Researcher: The target is a DUF1667 domain-containing protein from Eubacteriales, possibly a single domain of it.

Target sequence: MSGLNTSLTCILCPMSCVLELTVEDGRVIQLSGNNCKLGPTYAEKEMINPTRTLTTTVEIEGARIARLPVKTQGEIPKSMILECIRDIGRIKVKAPIRRGEVVLENVAGTGINVIATRDLS

Starting minibinder: DLKFKFEGNEEEVREFVSYLVEIIEEEEDEEERDEALANLLMVFGIPNVALEFSPKDRKIYLIFEDGTTKVFNSPRELLKFLEKLANQ

A model of the two together, with the target as the first chain:
């Protein structure tokens, strides 16, 4: 077994299992170290298509401060992070904004919206 | 001079920043932690960057739109960097 070469900590349960993985051709071909049924699914997702929630700010006009805090409403593929930052960086919104309001739909074609995390007026 | 791009007197803003750091260090609720990270960027007025908390290694990644990435082992390290960035 030499395709691996990695380990990762499963975060789906309090056990925090350290998983030992072998990945070949973009697939998990061997896995050990899990203590629950969800470990193998978590490892495969993380190694093949890692996803992340991204937090950032956008420019806002007409508010008492210049930047509105936002986040992705869900996880985006890690491979799309730069495209998301660039798309979000082009946005200017106008106050007032309410927490939870969508400021950008379908960021970088991911199907994930970007929402405000704070009211600003 | 440390310059915040956020409303309030300096003491109020420093208390808010301390609260944000505490949330990021201690809070297991991903939503509150992510919102606290976004609030740090808001406080310093830093444009065109994003933050990601990695649960795998519990590190904070600051990602610039050109692909440059800075990695921090704690929100206090991140805070020091943001202070430097905001004073440029």
């Amino acid at each position: 077994m030499s395709g691996l070469n990695t380990s990762l900590t499963c975060i789906l349960c309090p056990m925090s299992c350290v998983l030992e993985l072998t990945v070949e051709d973009g697939r998990v071909i061997q896995l050990s170290g899990n203590n629950c049924k969800l470990g193998p699914t978590y490892a495969e997702k993380e190694m093949i298509n890692p996803t992340r929630t991204l937090t950032t700010t956008v420019e806002i006009e007409g508010a008492r401060i210049a930047r509105l805090p936002v986040k992705t409403q869900g996880e985006i593929p890690k491979s799309m992070i730069l495209e998301c930052i660039r798309d979000i960086g082009r946005i200017k919104v106008k106050a007032p904004i309410r927490r939870g309001e969508v400021v950008l739909e379908n960021v970088a074609g991911t199907g994930i919206n970007v929402i405000a995390t704070r009211d600003l007026s | 001079d440390l310059k915040f791009k956020f409303e309030g007197n300096e003491e109020e803003v420093r208390e808010f920043v301390s609260y944000l750091v505490e949330i990021i260090e201690e809070e297991e609720d991903e939503e509150e932690r992510d919102e606290a990270l976004a609030n740090l960027l808001m406080v310093f007025g830093i444009p065109n960057v994003a933050l990601e908390f990695s649960p795998k290694d519990r590190k904070i990644y600051l990602i610039f739109e050109d692909g440059t990435t800075k990695v921090f082992n704690s929100p206090r390290e991140l805070l020091k960097f943001l202070e430097k960035l905001a004073n440029q």

Modeller: Every structure and every verdict on binding here comes from computation rather than experiment.

Researcher: What does Ala38Tyr/Glu52Ala do to the binder?

Modeller: It ranks far worse, with no reliable predicted complex. In the starting design, our first template, Ala38 in helix 2 rests against target Pro69, and Glu52 in strand 1 forms a salt bridge with target Arg52. Tyrosine may be too bulky, though either mutation could be responsible.

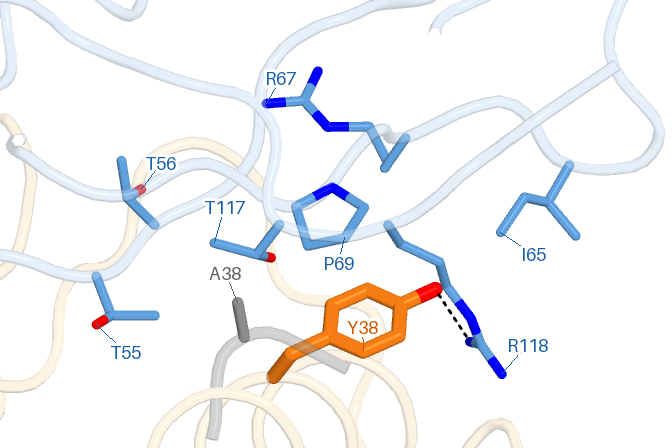
Ala38Tyr near target Thr55, Thr56 and Pro69, with the old side chain gray, the new one orange and target residues blue. In every panel, a dashed line is a polar contact in that particular model; the text follows the consensus of the predictions, so the two can differ.

Researcher: And Leu37Met/Met42Tyr, both in helix 2?

Modeller: That ranks far worse too. Residue 37 only grazes target Thr55 either way. Tyr42 keeps methionine's contacts with target Ile65, Pro69 and Arg118 and adds Arg67, but binder Ile46 loses its backbone hydrogen bond to target Thr57. The rigid ring may displace the neighbouring loop.

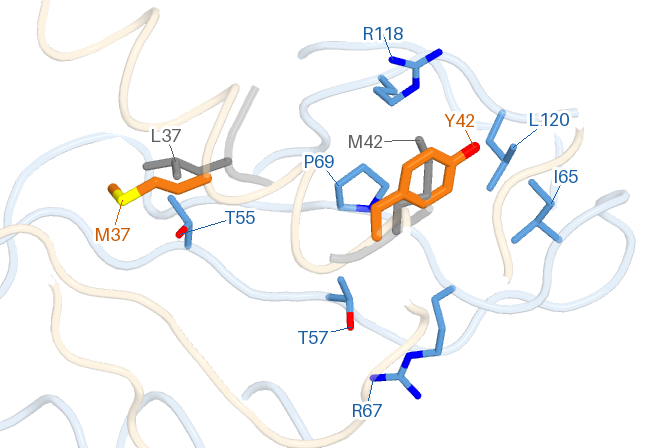
Leu37Met/Met42Tyr with target Thr55, Thr57, Ile65, Arg67, Pro69 and Arg118.

Researcher: How does Asn39Ser/Ser54Glu fare?

Modeller: It ranks better and becomes the template. In strand 1, Ser54 has no lasting target contact, whereas Glu54 forms a salt bridge with target Arg52, despite lying near the like-charged target Glu46. In helix 2, Ser39 still brushes target Pro69 but leaves Arg118. The new charge pair is the likelier explanation, though the mutations come together.

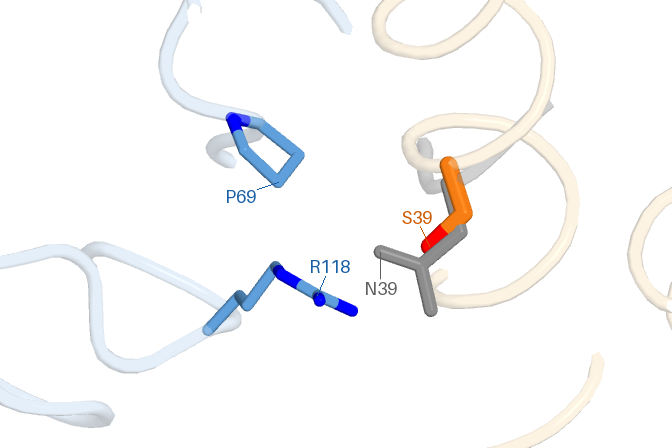
Asn39Ser beside target Pro69 and Arg118.

Researcher: What about the loop mutations Phe6Lys/Pro47Ala?

Modeller: The ranking hardly moves, so the template stays. Phe6 lies against target Ile65, while Lys6 merely skims target Arg64, suggesting that this hydrophobic contact is dispensable. Proline and alanine at 47 both sit lightly by target Thr57 and Arg67.

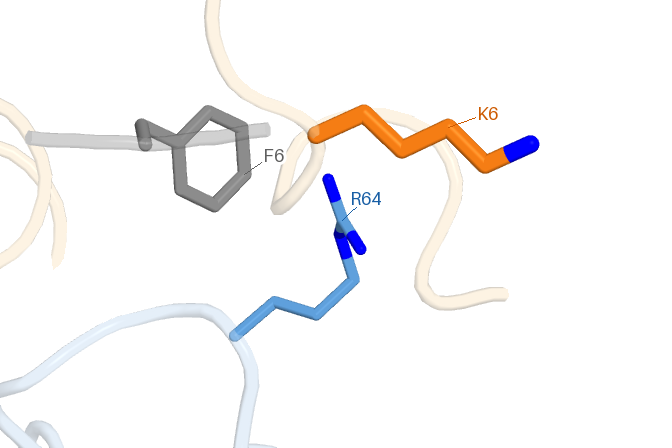
Phe6Lys near target Arg64, with the old binder laid onto the new pose.

Researcher: Does Phe6His/Asp34Glu change anything?

Modeller: It ranks about level with the template. His6 loosens the contact with target Ile65. In helix 2, Asp34 touches target Thr55, and the longer Glu34 adds a hydrogen bond to target Thr53 and a salt bridge with target Lys71. Binder Glu35 loses its own bridge to that lysine, so the gain may be just an exchange.

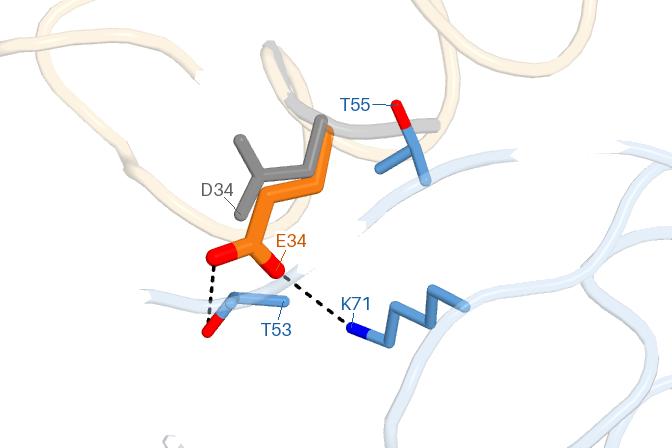
Asp34Glu with target Thr53, Thr55 and Lys71.

Researcher: Where does Phe16Leu/Phe64Ala land?

Modeller: In much the same place. In helix 1, leucine gives up Phe16's faint contact with target Arg118. Residue 64 in strand 2 stays marginal to target Leu82 and Ile85. Elsewhere, binder Glu52 gains a bridge to target Lys78 and Glu31 loses one to target Arg99. Neither ring seems central to the interface.

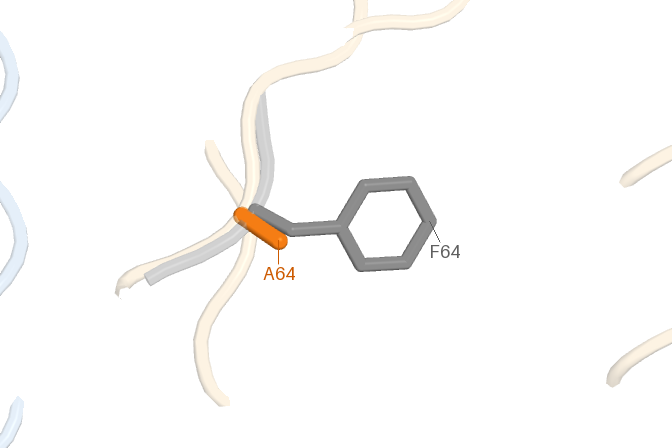
Phe64Ala, with no target residue close enough to draw.

Researcher: And Phe16Tyr/Leu41Tyr?

Modeller: This design ranks far worse and yields no dependable pose. The template's Leu41, in helix 2, sits against Thr56 on a target strand, where a larger, polar-tipped ring may not fit. Phe16 is peripheral and tolerates leucine, so I suspect Tyr41, without being able to clear Tyr16.

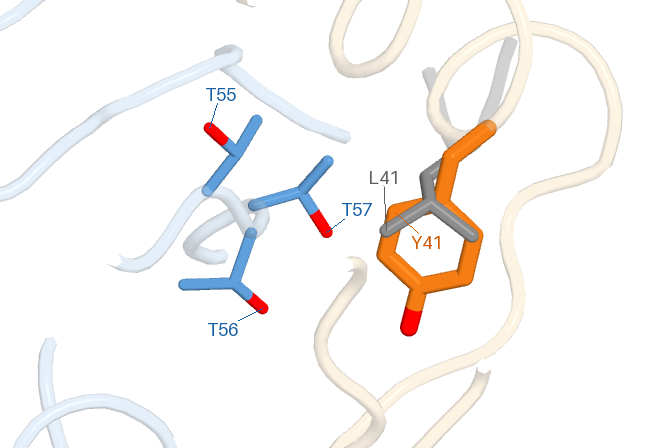
Leu41Tyr beside target Thr55, Thr56 and Thr57.

Researcher: What happens with Ala50Val/Glu54Ser in strand 1?

Modeller: It ranks worse. Val50 keeps alanine's contacts with target Leu54 and Ile85 and adds Thr56, while returning to Ser54 removes the salt bridge with target Arg52. That fits a useful role for Glu54, although valine could also crowd its site.

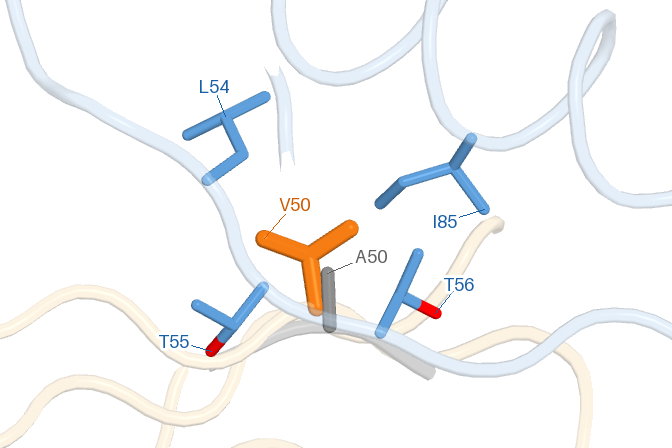
Ala50Val among target Leu54, Thr55, Thr56 and Ile85.

Researcher: How about Val49Ala/Glu52Val, on the same strand?

Modeller: This pair ranks better and is carried forward into the template. Ala49 keeps the hydrogen bond to target Thr56, which uses the binder's backbone. Val52 still lies against target Arg52 but gives up glutamate's salt bridge. The contacts don't explain the gain. Valine's preference for strands may help, and binder Glu54 remains to pair with the arginine.

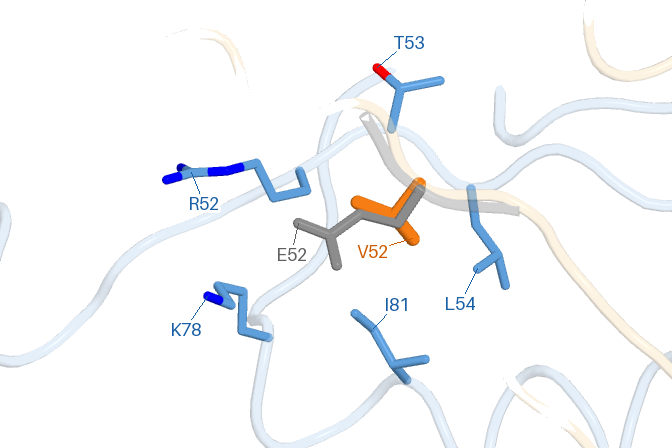
Glu52Val with target Arg52, Thr53, Leu54, Lys78 and Ile81.

Researcher: What comes of Asp1Gly/Pro47Ala?

Modeller: Its rank is essentially unchanged. The binder's first residue makes no steady target contact in either form, and Ala47 brushes target Thr57 and Arg67 just as proline does.

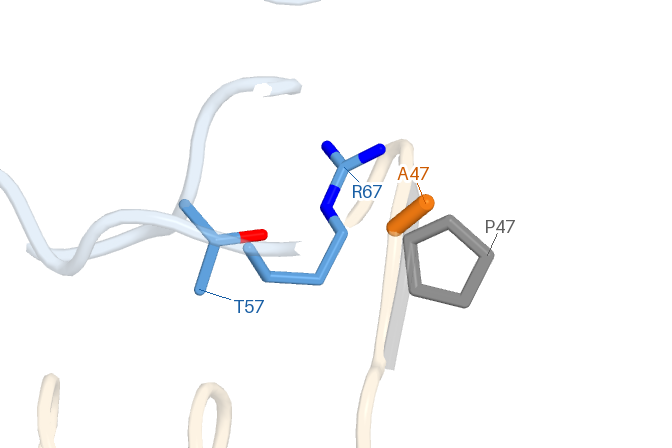
Pro47Ala near target Thr57 and Arg67.

Researcher: And Lys5Asn/Phe6Met, neighbours in a loop?

Modeller: They roughly tie with the template. Lys5 only grazes target Ile65, whereas Asn5 settles against Ile65 and Arg67 and hydrogen-bonds to the target backbone at Ala66 and Arg67. Met6 has less contact than phenylalanine with target Ile65 and Arg118, so gain and loss may cancel.

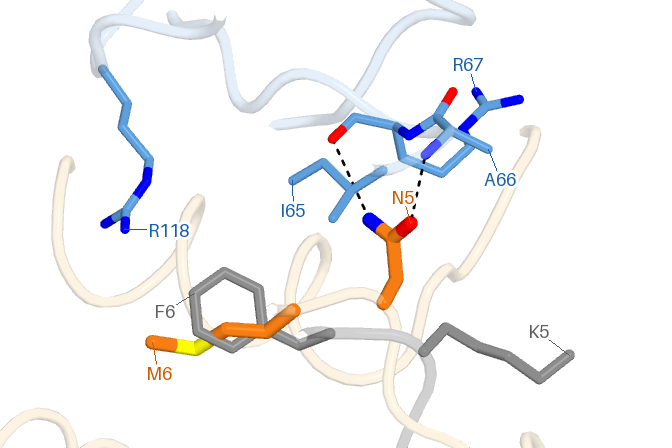
Lys5Asn/Phe6Met with target Ile65, Ala66, Arg67 and Arg118.

Researcher: What if it's Lys5Asn/Glu65Asp?

Modeller: Again the rank holds steady. Asn5 bonds to the backbone of target Ala66, but binder Phe6 comes away from target Ile65. The shorter Asp65, in a loop, keeps its backbone hydrogen bond to target Arg86 while losing glutamate's packing against Ile85 and Arg86. Asn5's new contacts bring no net gain in either pairing.

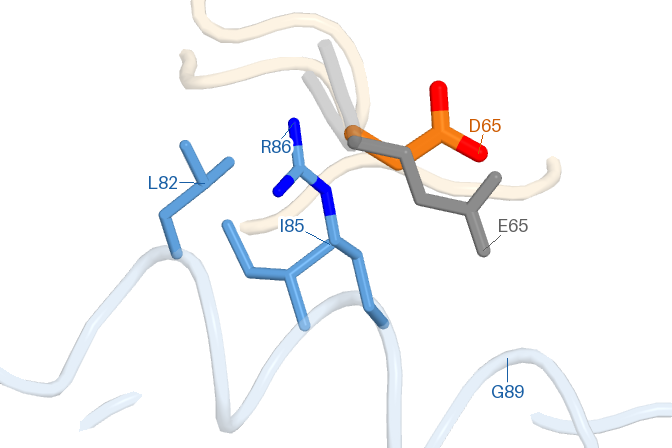
Glu65Asp near target Leu82, Ile85, Arg86 and Gly89.

Researcher: How does Asn48Met/Glu54Trp compare?

Modeller: It ranks worse. Loop residue Asn48 skims target Arg67, Ile85 and Gly89, and Met48 rests on Gly89. Trp54 lies against target Pro50 and Arg52 but cannot form the salt bridge. Both replacements of Glu54 accompany a drop, suggesting charge matters more here than bulk, though each has a partner mutation.

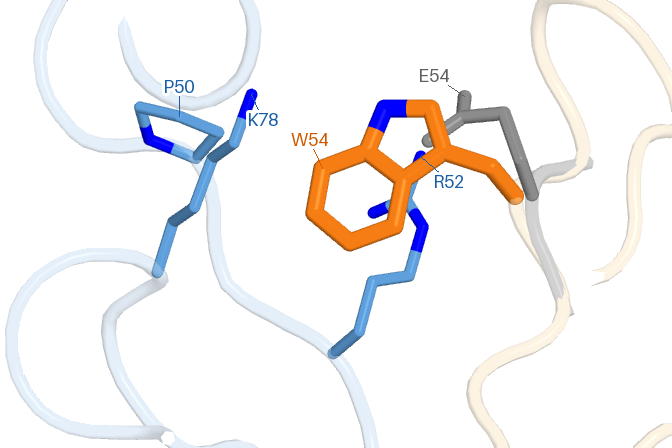
Glu54Trp with target Pro50, Arg52 and Lys78.

Researcher: What does the charge reversal in Glu22Arg/Pro47Ala do?

Modeller: It leaves the ranking about where it is. Residue 22 in helix 1 has no lasting target contact with either charge, and Ala47 keeps its light touch on target Thr57 and Arg67.

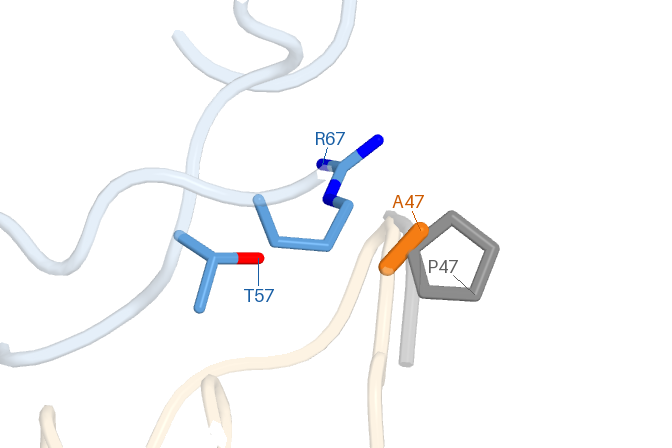
Pro47Ala beside target Thr57 and Arg67.

Researcher: And Ala38Leu/Glu65Gln?

Modeller: Far worse is how that ranks, with no trustworthy complex predicted. The template's Glu65 rests on target Ile85 and Arg86, but tolerates shortening to aspartate. Ala38 faces target Pro69, and both leucine and tyrosine there coincide with losing the pose. I infer a tight space, though losing the charge at 65 could contribute.

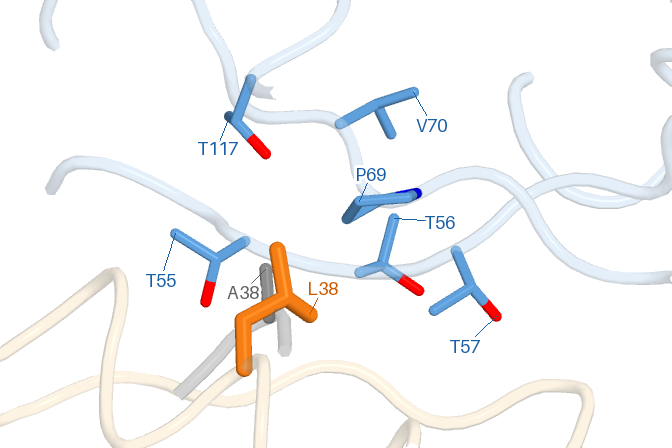
Ala38Leu among target Thr55, Thr56, Thr57, Pro69, Val70 and Thr117.

Researcher: What about Pro47Ala/Glu65Asp?

Modeller: It ranks on a par with the template. Ala47's contacts match proline's. Asp65 again sheds the packing on target Ile85 and Arg86 but retains the backbone bond to Arg86, and binder Phe6 leaves target Arg118. The lost contacts seem to count for little.

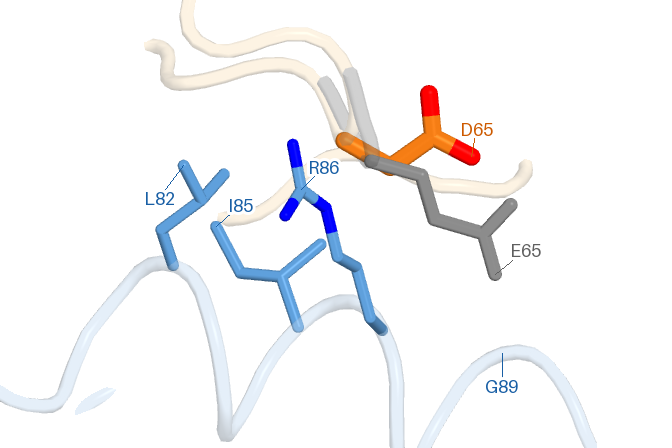
Glu65Asp with target Leu82, Ile85, Arg86 and Gly89.

Researcher: And Phe6Met/Leu78Val?

Modeller: There is no appreciable change in rank. Met6 only brushes target Ile65, where phenylalanine lies against both Ile65 and Arg118. Residue 78 in helix 3 makes no steady target contact before or after.

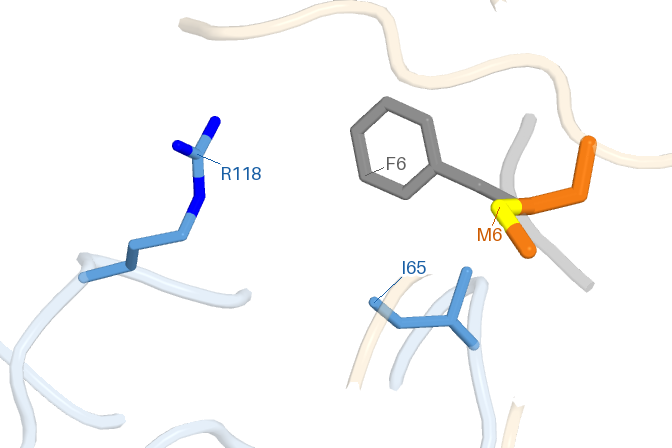
Phe6Met near target Ile65 and Arg118.

Researcher: Which design is best overall?

Modeller: The template carrying Asn39Ser/Val49Ala/Glu52Val/Ser54Glu. It ranks far better than the start, and its interface is confidently predicted.

Final sequence: DLKFKFEGNEEEVREFVSYLVEIIEEEEDEEERDEALASLLMVFGIPNAALVFEPKDRKIYLIFEDGTTKVFNSPRELLKFLEKLANQ

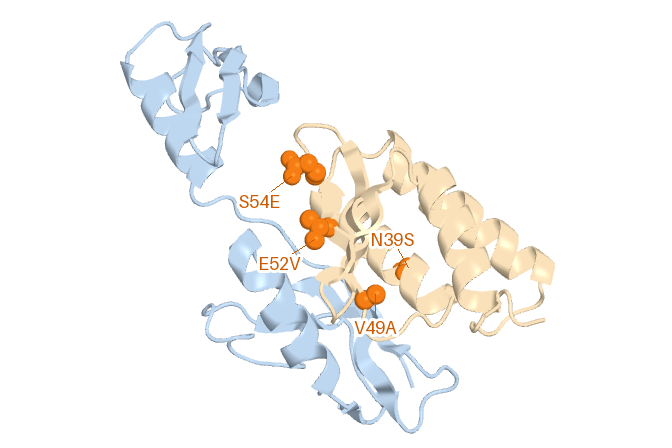
The final complex, target pale blue and binder pale orange, with side chains that differ from the start as orange spheres.

Researcher: So what does this target want from a binder?

Modeller: The predictions favor keeping the binder's backbone hydrogen bonds from Ile46, Ala49 and Leu51 to target Thr57, Thr56 and Thr55, respectively. Alongside them, helix 2 appears to need a small residue at 38 against target Pro69, with aliphatic Leu41 on Thr56 and flexible Met42 by Ile65, Pro69 and Arg118. Binder Ala50 and Ile63 cover a hydrophobic patch around target Ile85.

At target Arg52, the favored arrangement is an acidic binder residue at 54 with valine at 52, accompanied by Ala49. Binder Glu35 pairs with target Lys71 and Arg99, and Glu7 with Arg64, though neither is varied here.

Binder positions 6 and 47 look tolerant, and extra contacts from 5 or 34 bring no evident benefit. The predictions argue against bulk at 38, tyrosine at 41 or 42, and losing the acid at 54, with the caution that each inference rests on paired mutations.